Binder design against regulatory protein RecX

The target was regulatory protein RecX from Candidatus Gottesmanbacteria.

Target sequence: MDDEGLIKAKNYALRLIAIRPRSEREIKDKLTIYLRKKGLPGKLIEVVVSHLKEFDFINDTDFAKWWIMQRGTSAIRGSKIITLELKSKGVSSDIITELLPNPDDNQELEKAKIVISKSLRRKYSSFSPQIVKMKLANLLFRRGFTSQVIKKAIDETIQKS

Starting binder sequence: MTEYEMVMLGLAIQLEAALKTYDLWIEFEKAGAPKEIVDGPKEIAKTIASIFKLLYPRRRELQ

Co-folded model of the target and the binder:
Amino acid sequence: MDDEGLIKAKNYALRLIAIRPRSEREIKDKLTIYLRKKGLPGKLIEVVVSHLKEFDFINDTDFAKWWIMQRGTSAIRGSKIITLELKSKGVSSDIITELLPNPDDNQELEKAKIVISKSLRRKYSSFSPQIVKMKLANLLFRRGFTSQVIKKAIDETIQKS
Amino acid sequence: MTEYEMVMLGLAIQLEAALKTYDLWIEFEKAGAPKEIVDGPKEIAKTIASIFKLLYPRRRELQ
């Protein structure tokens, strides 16, 4: 067993974590590339990851909490897009369900209505109601809301004007 | 390199030392040293992990 190789792999992973939180999958993927470039055995990945998990440097719940906070800083976002992002990072469905509301629940509808309200203050006065609905639907889709929430939020908000 | 990156990399160096101490003292435990000998380095490493978590949201403030 190459103790120097293990040390190099641990240090690489620690430097990634020092920059920002990482999911277990991201660390494994980065280590795969690093170890291949260095000509080091792929079996080192599991040793490094197991060690970092023991010391709580890899924790997908903590990563997901950080990701949710990071993604909400600049704009209101729906749970659907954040769920897809967390799944792409390898976070389990159990963790996602614990941390995020159901993407079709009333909290999501209220968020979508707030987004609509803020957008309507800008300027849509030169567009027909049908075009306004289409532009709002596209905005809400980009913000990560479900089709069910988008339709309901627009129907409940635009019908009144 | 930002101030945040310098602080975090400094903590990573201290973490490396704690993990090296843990690995070394595991060998002492196998050779008959008390099991508690590894608890110190382990808790130091976990404390550094907690500090990382406190600093992650402050990245923009430390640039």
């Amino acid at each position: 067993m190459d103790d120097e190789g293990l040390i190099k792999a641990k240090n690489y992973a620690l430097r990634l974590i020092a920059i920002r939180p990482r999911s277990e999958r991201e660390i494994k993927d980065k280590l795969t590339i690093y170890l291949r470039k260095k000509g080091l055995p792929g079996k080192l990945i599991e040793v490094v990851v197991s060690h970092l998990k023991e010391f709580d440097f890899i924790n997908d719940t903590d990563f997901a909490k950080w990701w949710i906070m990071q993604r909400g800083t600049s704009a209101i976002r729906g749970s659907k897009i954040i769920t897809l992002e967390l799944k792409s990072k390898g976070v389990s469905s159990d963790i996602i369900t614990e941390l995020l509301p159901n993407p079709d629940d009333n909290q999501e509808l209220e968020k979508a209505k707030i987004v609509i309200s803020k957008s309507l203050r800008r300027k849509y006065s030169s567009f027909s109601p049908q075009i306004v609905k289409m532009k709002l639907a596209n905005l809400l889709f980009r913000r990560g809301f479900t089709s069910q929430v988008i339709k309901k939020a627009i129907d409940e908000t635009i019908q009144k004007s | 390199m930002t101030e945040y990156e310098m602080v975090m990399l400094g903590l990573a160096i201290q973490l490396e030392a704690a993990l090296k101490t843990y690995d070394l003292w595991i060998e002492f435990e196998k050779a008959g040293a008390p099991k508690e000998i590894v608890d110190g380095p382990k808790e130091i490493a976990k404390t550094i992990a907690s500090i990382f978590k406190l600093l992650y949201p402050r990245r923009r403030e430390l640039q």

All structures and binding effects described here were computed, not measured.

Mutant 1. A49F left the design, by prediction, about as good a binder as the starting sequence. The binder could not be placed reliably on the target with either alanine or phenylalanine at this position in its second helix, so there were no contacts to compare. The starting design remained the parent sequence.

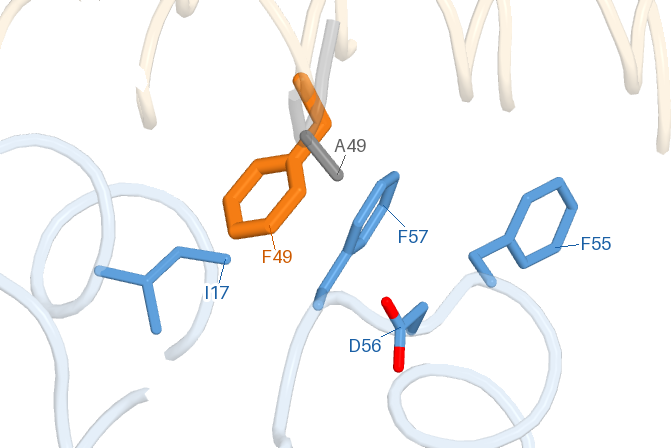
A49F is shown with the old side chain in gray, the new one in orange, and target Ile17, Phe55, Asp56 and Phe57 in blue. The close-ups each come from a single predicted structure, whose polar contacts are dashed; the text goes by what most predictions agree on, which may be fewer bonds.

Mutant 2. With K46P, predicted binding went down. Neither form had a dependable binding geometry, so contacts offered no explanation. Proline lacks the backbone amide hydrogen that a helix uses for hydrogen bonding, and it may have disturbed the binder's helix 2. The edit was dropped.

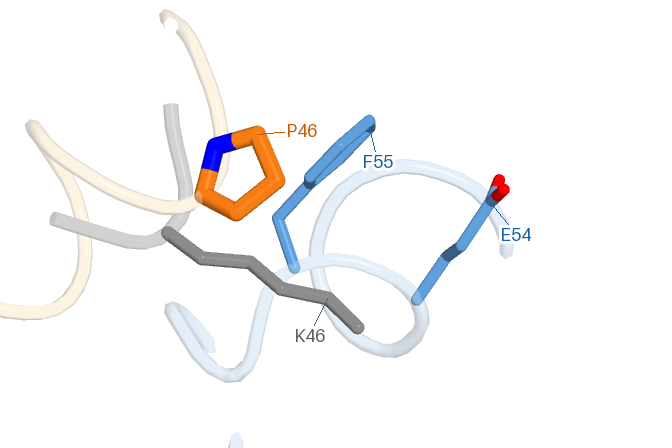
K46P is shown with target Glu54 and Phe55.

Mutant 3. Here P41A raised predicted binding by a large margin. The binder now took up a well-defined position on the target, although its new Ala41 made no consistent contact there. The benefit was probably indirect: replacing proline with helix-favoring alanine may have regularized helix 2 and lined up its neighbors for binding. This mutant became the parent sequence.

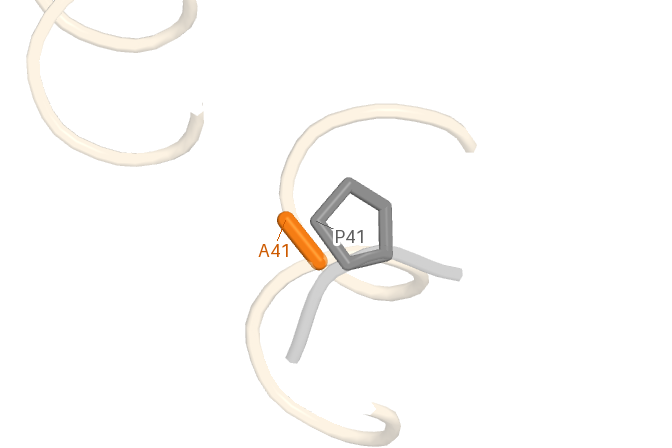
P41A is shown with no target residue near enough to be drawn.

Mutant 4. Taken on its own, K42Y appeared to disfavor predicted binding strongly. In the parent sequence, Lys42 of helix 2 lay against target Glu54 and Phe55 and formed a salt bridge with the glutamate. With tyrosine, the complex was no longer well defined, perhaps because a rigid ring fitted poorly where a flexible chain had been. Lys42 was retained.

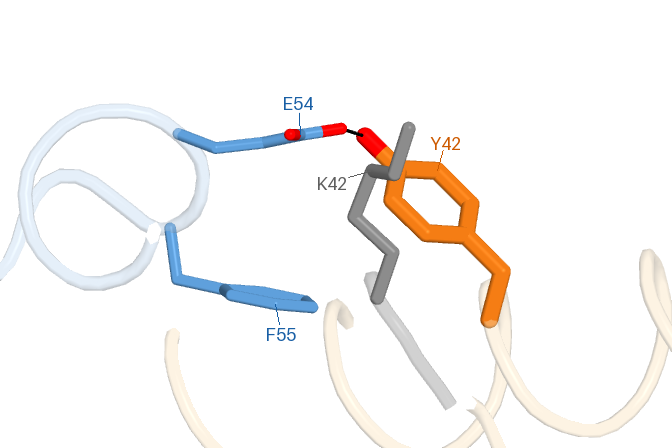
K42Y is shown beside target Glu54 and Phe55.

Mutant 5. Against the target, the Y22A form was predicted to perform far worse than the parent sequence. Binder Tyr22, in helix 1, had nestled among target Lys10, His51, Leu52 and Phe55 and hydrogen-bonded to His51. Alanine could supply neither the broad ring surface nor the hydroxyl, which likely explains why no reliable placement survived. The edit was discarded.

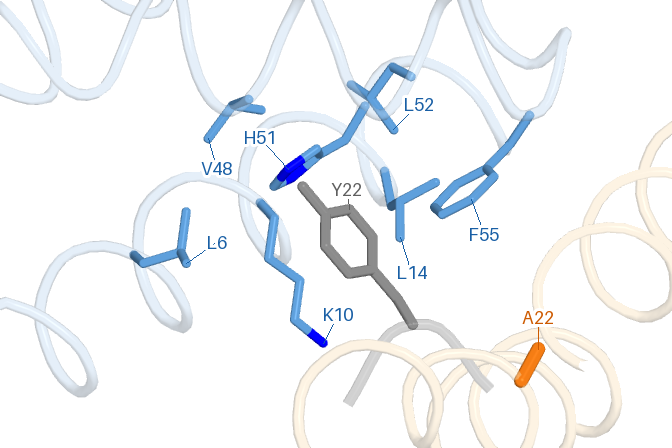
Y22A is laid onto the parent's pose, with target residues including Lys10, His51, Leu52 and Phe55.

Mutant 6. A49F, now made alongside the inherited Ala41, left the design a far weaker predicted binder. Binder Ala49 had sat against target Asp56 and Phe57, and with phenylalanine the docking became uncertain. The site probably had room for a methyl group but not a ring. The same edit may have looked harmless in mutant 1 only because there was no settled interface to disrupt. Alanine stayed.

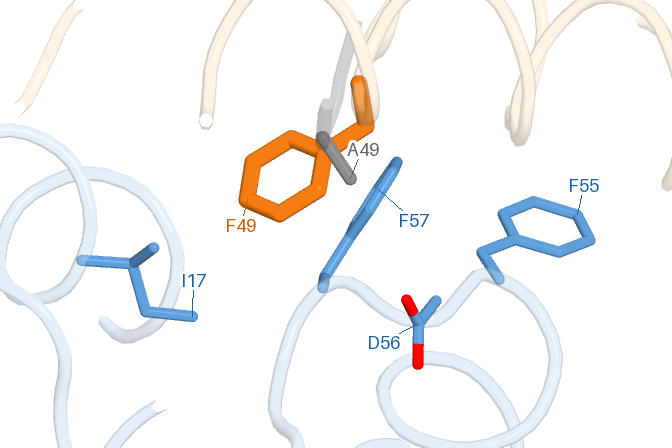
A49F is shown with target Ile17, Phe55, Asp56 and Phe57.

Mutant 7. With L15M, computed binding went down sharply. Binder Leu15, in helix 1, had rested on target Leu14, Arg15 and Ala18, whereas the methionine form found no convincing position. Both side chains are hydrophobic and similar in size, and the contacts did not explain so large a loss. The parent sequence was unchanged.

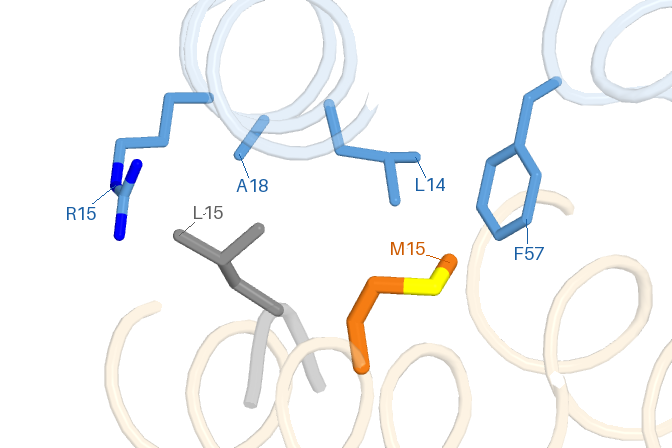
L15M is laid onto the parent's pose, with target Leu14, Arg15, Ala18 and Phe57.

Mutant 8. Here Y56R lowered predicted binding greatly. Binder Tyr56, in helix 2, had hydrogen-bonded to the backbone of target Ile17 and leaned on target Arg20 and Pro21. The arginine form could not be docked with confidence. Repulsion between the new positive charge and target Arg20 was a plausible cause, and the edit was dropped.

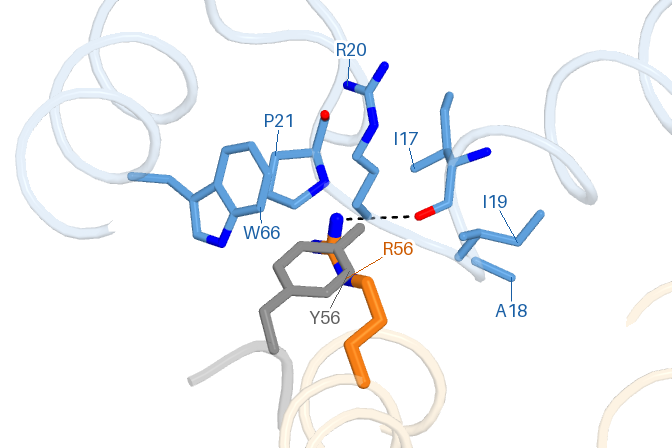
Y56R is shown with target residues including Ile17, Arg20 and Pro21.

Mutant 9. Taken as a pair, Y22D+Y56F appeared strongly unfavorable to modelled binding. The defined interface disappeared, including the hydrogen bonds from binder Tyr22 to target His51 and from binder Tyr56 to the target's Ile17 backbone. Aspartate put a short, charged group where a ring had met target Leu52 and Phe55, while phenylalanine removed only a hydroxyl. Mutant 5 suggested that losing Tyr22 could have been enough, but the effects were not separated. Neither edit was kept.

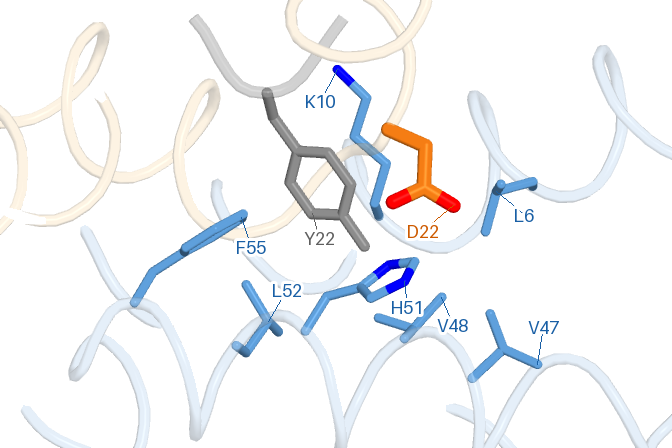
Y22D is laid onto the parent's pose, with target residues including Lys10, His51, Leu52 and Phe55.

Mutant 10. Against the target, the L19K+R60V form was predicted to perform better than the parent sequence. In binder helix 1, Lys19 kept leucine's backbone hydrogen bond to target Lys10 and its contact with Asn11, but lost target Leu14 and brought a positive charge near target Arg15. In helix 2, Arg60 had only grazed target Gln70 and Thr73, whereas Val60 settled against Gln70. The valine looked the more favorable change chemically, though neither edit was tested alone. Both were carried forward.

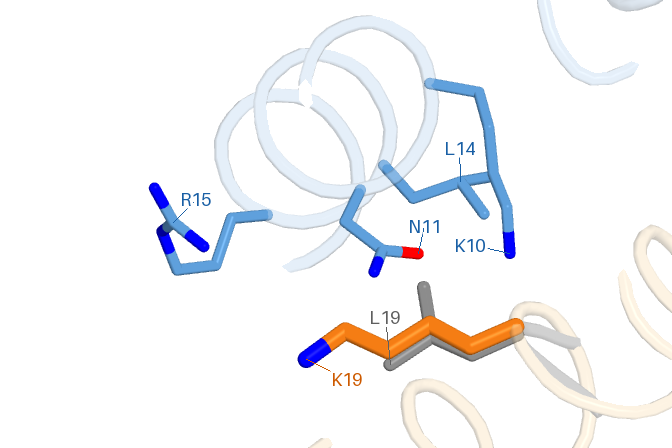
L19K is shown with target Lys10, Asn11, Leu14 and Arg15.

Mutant 11. A49R left the design a weaker binder in the prediction. Like alanine, binder Arg49 touched target Asp56 and Phe57, and it added a hydrogen bond to the Asp56 backbone and a salt bridge with target Asp62. Binder Arg59 also gained a hydrogen bond to the backbone of target Ala18. However, binder Lys53 lost its salt bridge with Asp56 and its contact with Asp62. The long arginine seemed to displace a neighbor already serving this acidic patch, and it was not kept.

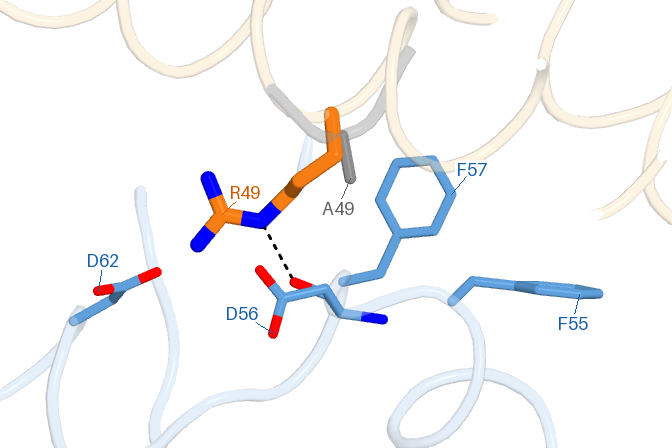
A49R is shown with target Phe55, Asp56, Phe57 and Asp62.

Mutant 12. With K19Y, predicted binding stayed about where it was. Binder Tyr19 preserved the backbone hydrogen bond to target Lys10 and the contact with Asn11, removed the like-charge pairing, and spread over target Leu14 and Arg15. Elsewhere, binder Val60 lost touch with target Gln70. These changes may have offset each other, or each may have mattered little. The parent sequence kept Lys19.

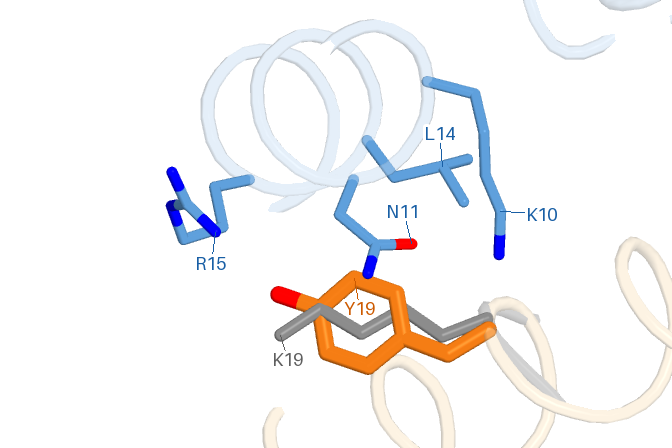
K19Y is shown with target Lys10, Asn11, Leu14 and Arg15.

Mutant 13. Here P57V raised predicted binding. Both proline and valine at this helix 2 position touched target Met69. The difference lay a turn further along, where binder Val60 gained contacts with target Trp66 and Met69. Removing the proline may have let the end of the helix lie closer to this hydrophobic surface, an indirect benefit like that inferred for P41A. This mutant became the parent sequence.

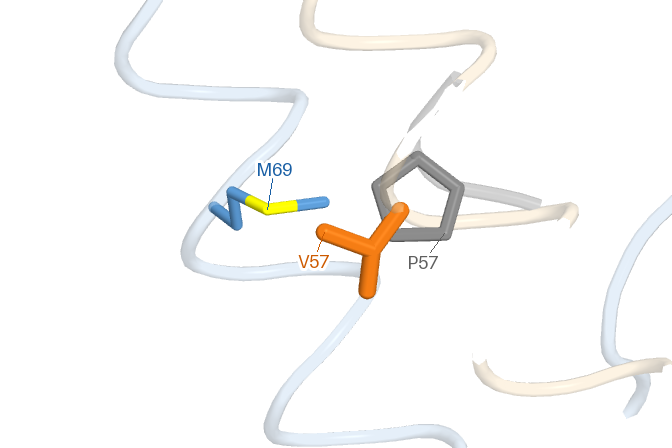
P57V is shown beside target Met69.

Mutant 14. Taken together, K30T+K42L appeared roughly neutral for computed binding. Binder Lys30, in helix 1, had formed a salt bridge with target Asp3, and threonine made no lasting contact in its place. Binder Leu42 gave up the salt bridge with target Glu54 but still lay against Glu54 and Phe55. Both bridges therefore seemed dispensable, which suggested that the loss with K42Y came from shape more than charge. Neither edit was adopted.

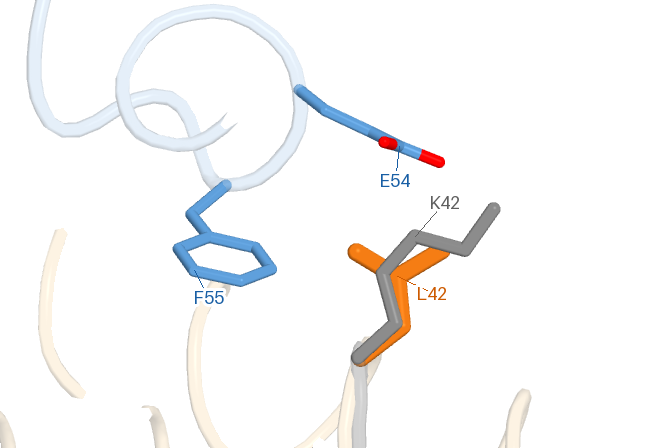
K42L is shown beside target Glu54 and Phe55.

Mutant 15. Against the target, the K19M form was predicted to perform on a par with the parent sequence. Binder Met19 kept the backbone hydrogen bond to target Lys10 and the contact with Asn11, reached target Leu14, and placed no charge near Arg15. As with tyrosine, extra nonpolar contact brought no clear gain, suggesting that side-chain identity mattered little here. Lys19 stayed.

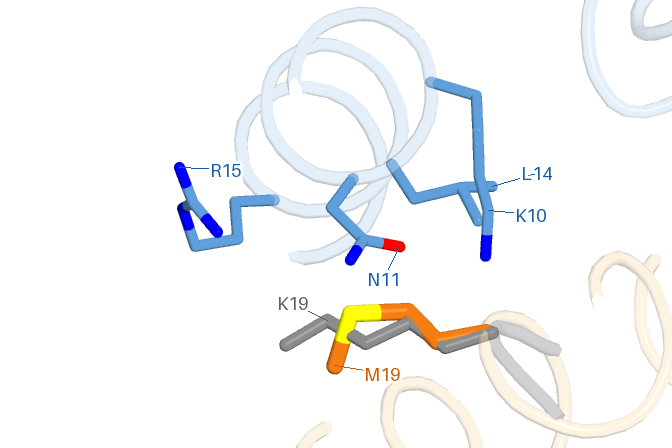
K19M is shown with target Lys10, Asn11, Leu14 and Arg15.

Mutant 16. I26M left the design an about equally good binder by computation. Isoleucine and methionine at this position in binder helix 1 both met target Leu6. That hydrophobic contact apparently accepted a branched or an unbranched chain, and the parent sequence kept Ile26.

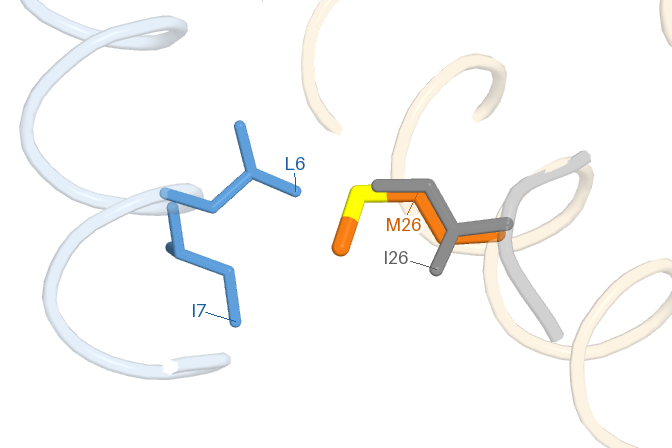
I26M is shown beside target Leu6 and Ile7.

Mutant 17. With Y56E, predicted binding stayed roughly level. Binder Glu56 lost the hydrogen bond to the target's Ile17 backbone but remained against Arg20 and Pro21. Binder Lys53 gained a hydrogen bond to the backbone of target Asp56, while binder Ala49 lost contact with that residue. Set beside Y56R, this suggested that the tyrosine was replaceable and that target Arg20 tolerated a negative neighbor far better than a positive one. The edit was not carried forward.

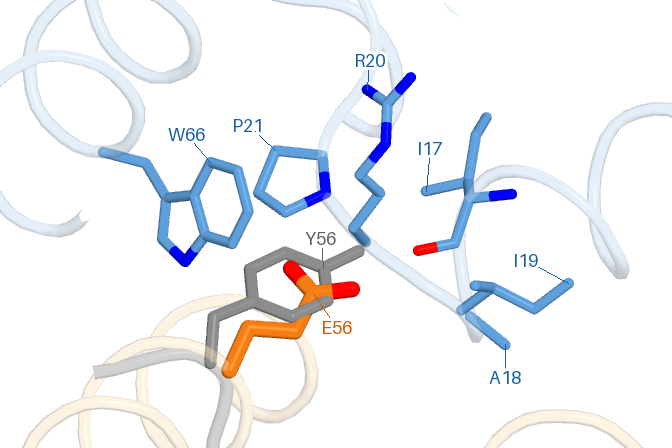
Y56E is shown with target residues including Ile17, Arg20 and Pro21.

Mutant 18. Here L15Y+V57I kept modelled binding about steady. Binder Tyr15 covered target Leu14, Arg15 and Ala18 as leucine had, and binder Ile57 met target Met69 as valine had. The preserved contacts fitted the outcome, but did not explain why position 15 accepted tyrosine here when methionine had fared so badly in an earlier parent sequence. Neither edit was adopted.

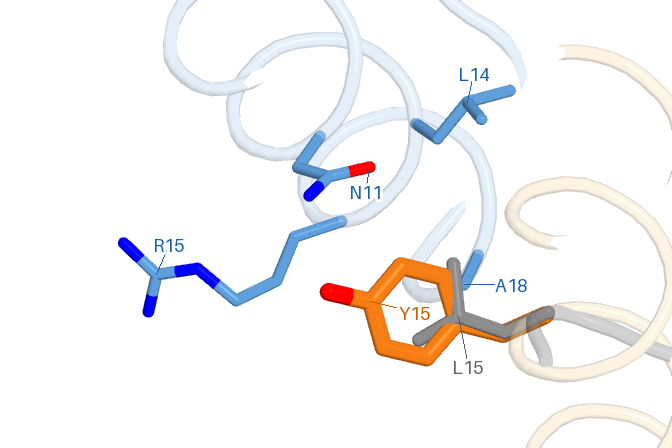
L15Y is shown with target Asn11, Leu14, Arg15 and Ala18.

The best design overall was mutant 13, which carried L19K+P41A+P57V+R60V and was predicted to bind far better than the starting sequence, with a confidently modelled interface.

Final binder sequence: MTEYEMVMLGLAIQLEAAKKTYDLWIEFEKAGAPKEIVDGAKEIAKTIASIFKLLYVRRVELQ

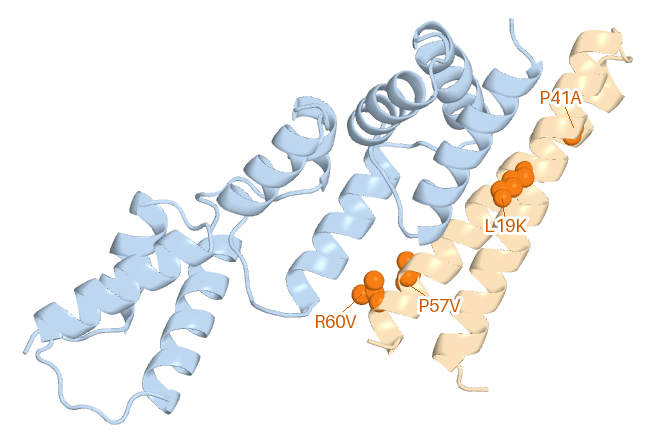
The whole final complex is shown with the target in pale blue, the binder in pale orange, and the side chains that differ from the start as orange spheres.

The predictions favored a binder that laid two helices across the target's nonpolar surface. From helix 1, Tyr22 and Trp25 met target His51 and Phe55, while binder Leu15 and Ala18 covered target Leu14. From helix 2, Ile48, Ala49 and Phe52 gathered around target Phe57, and binder Val57 and Val60 engaged the patch around target Met69. Binder Asp23 paired with target Lys10, and binder Lys53 with target Asp56 and Asp62. Several of these positions were never edited, so their importance was inferred from the modelled structure alone.

Among the binder positions tested, the predictions favored a large aromatic tyrosine at 22, a small alanine at 49, alanine in place of proline at 41, and a branched hydrophobic residue at 57 and probably at 60. They accepted lysine or leucine at 42, tyrosine or glutamate at 56, and leucine or tyrosine at 15, although Leu42 and Tyr15 were seen only in paired edits. Positions 19, 26 and 30 tolerated the alternatives tried. The predictions disfavored proline in helix 2, short side chains at 22, bulk at 49, tyrosine at 42, methionine at 15, and a positive charge at 56 beside target Arg20.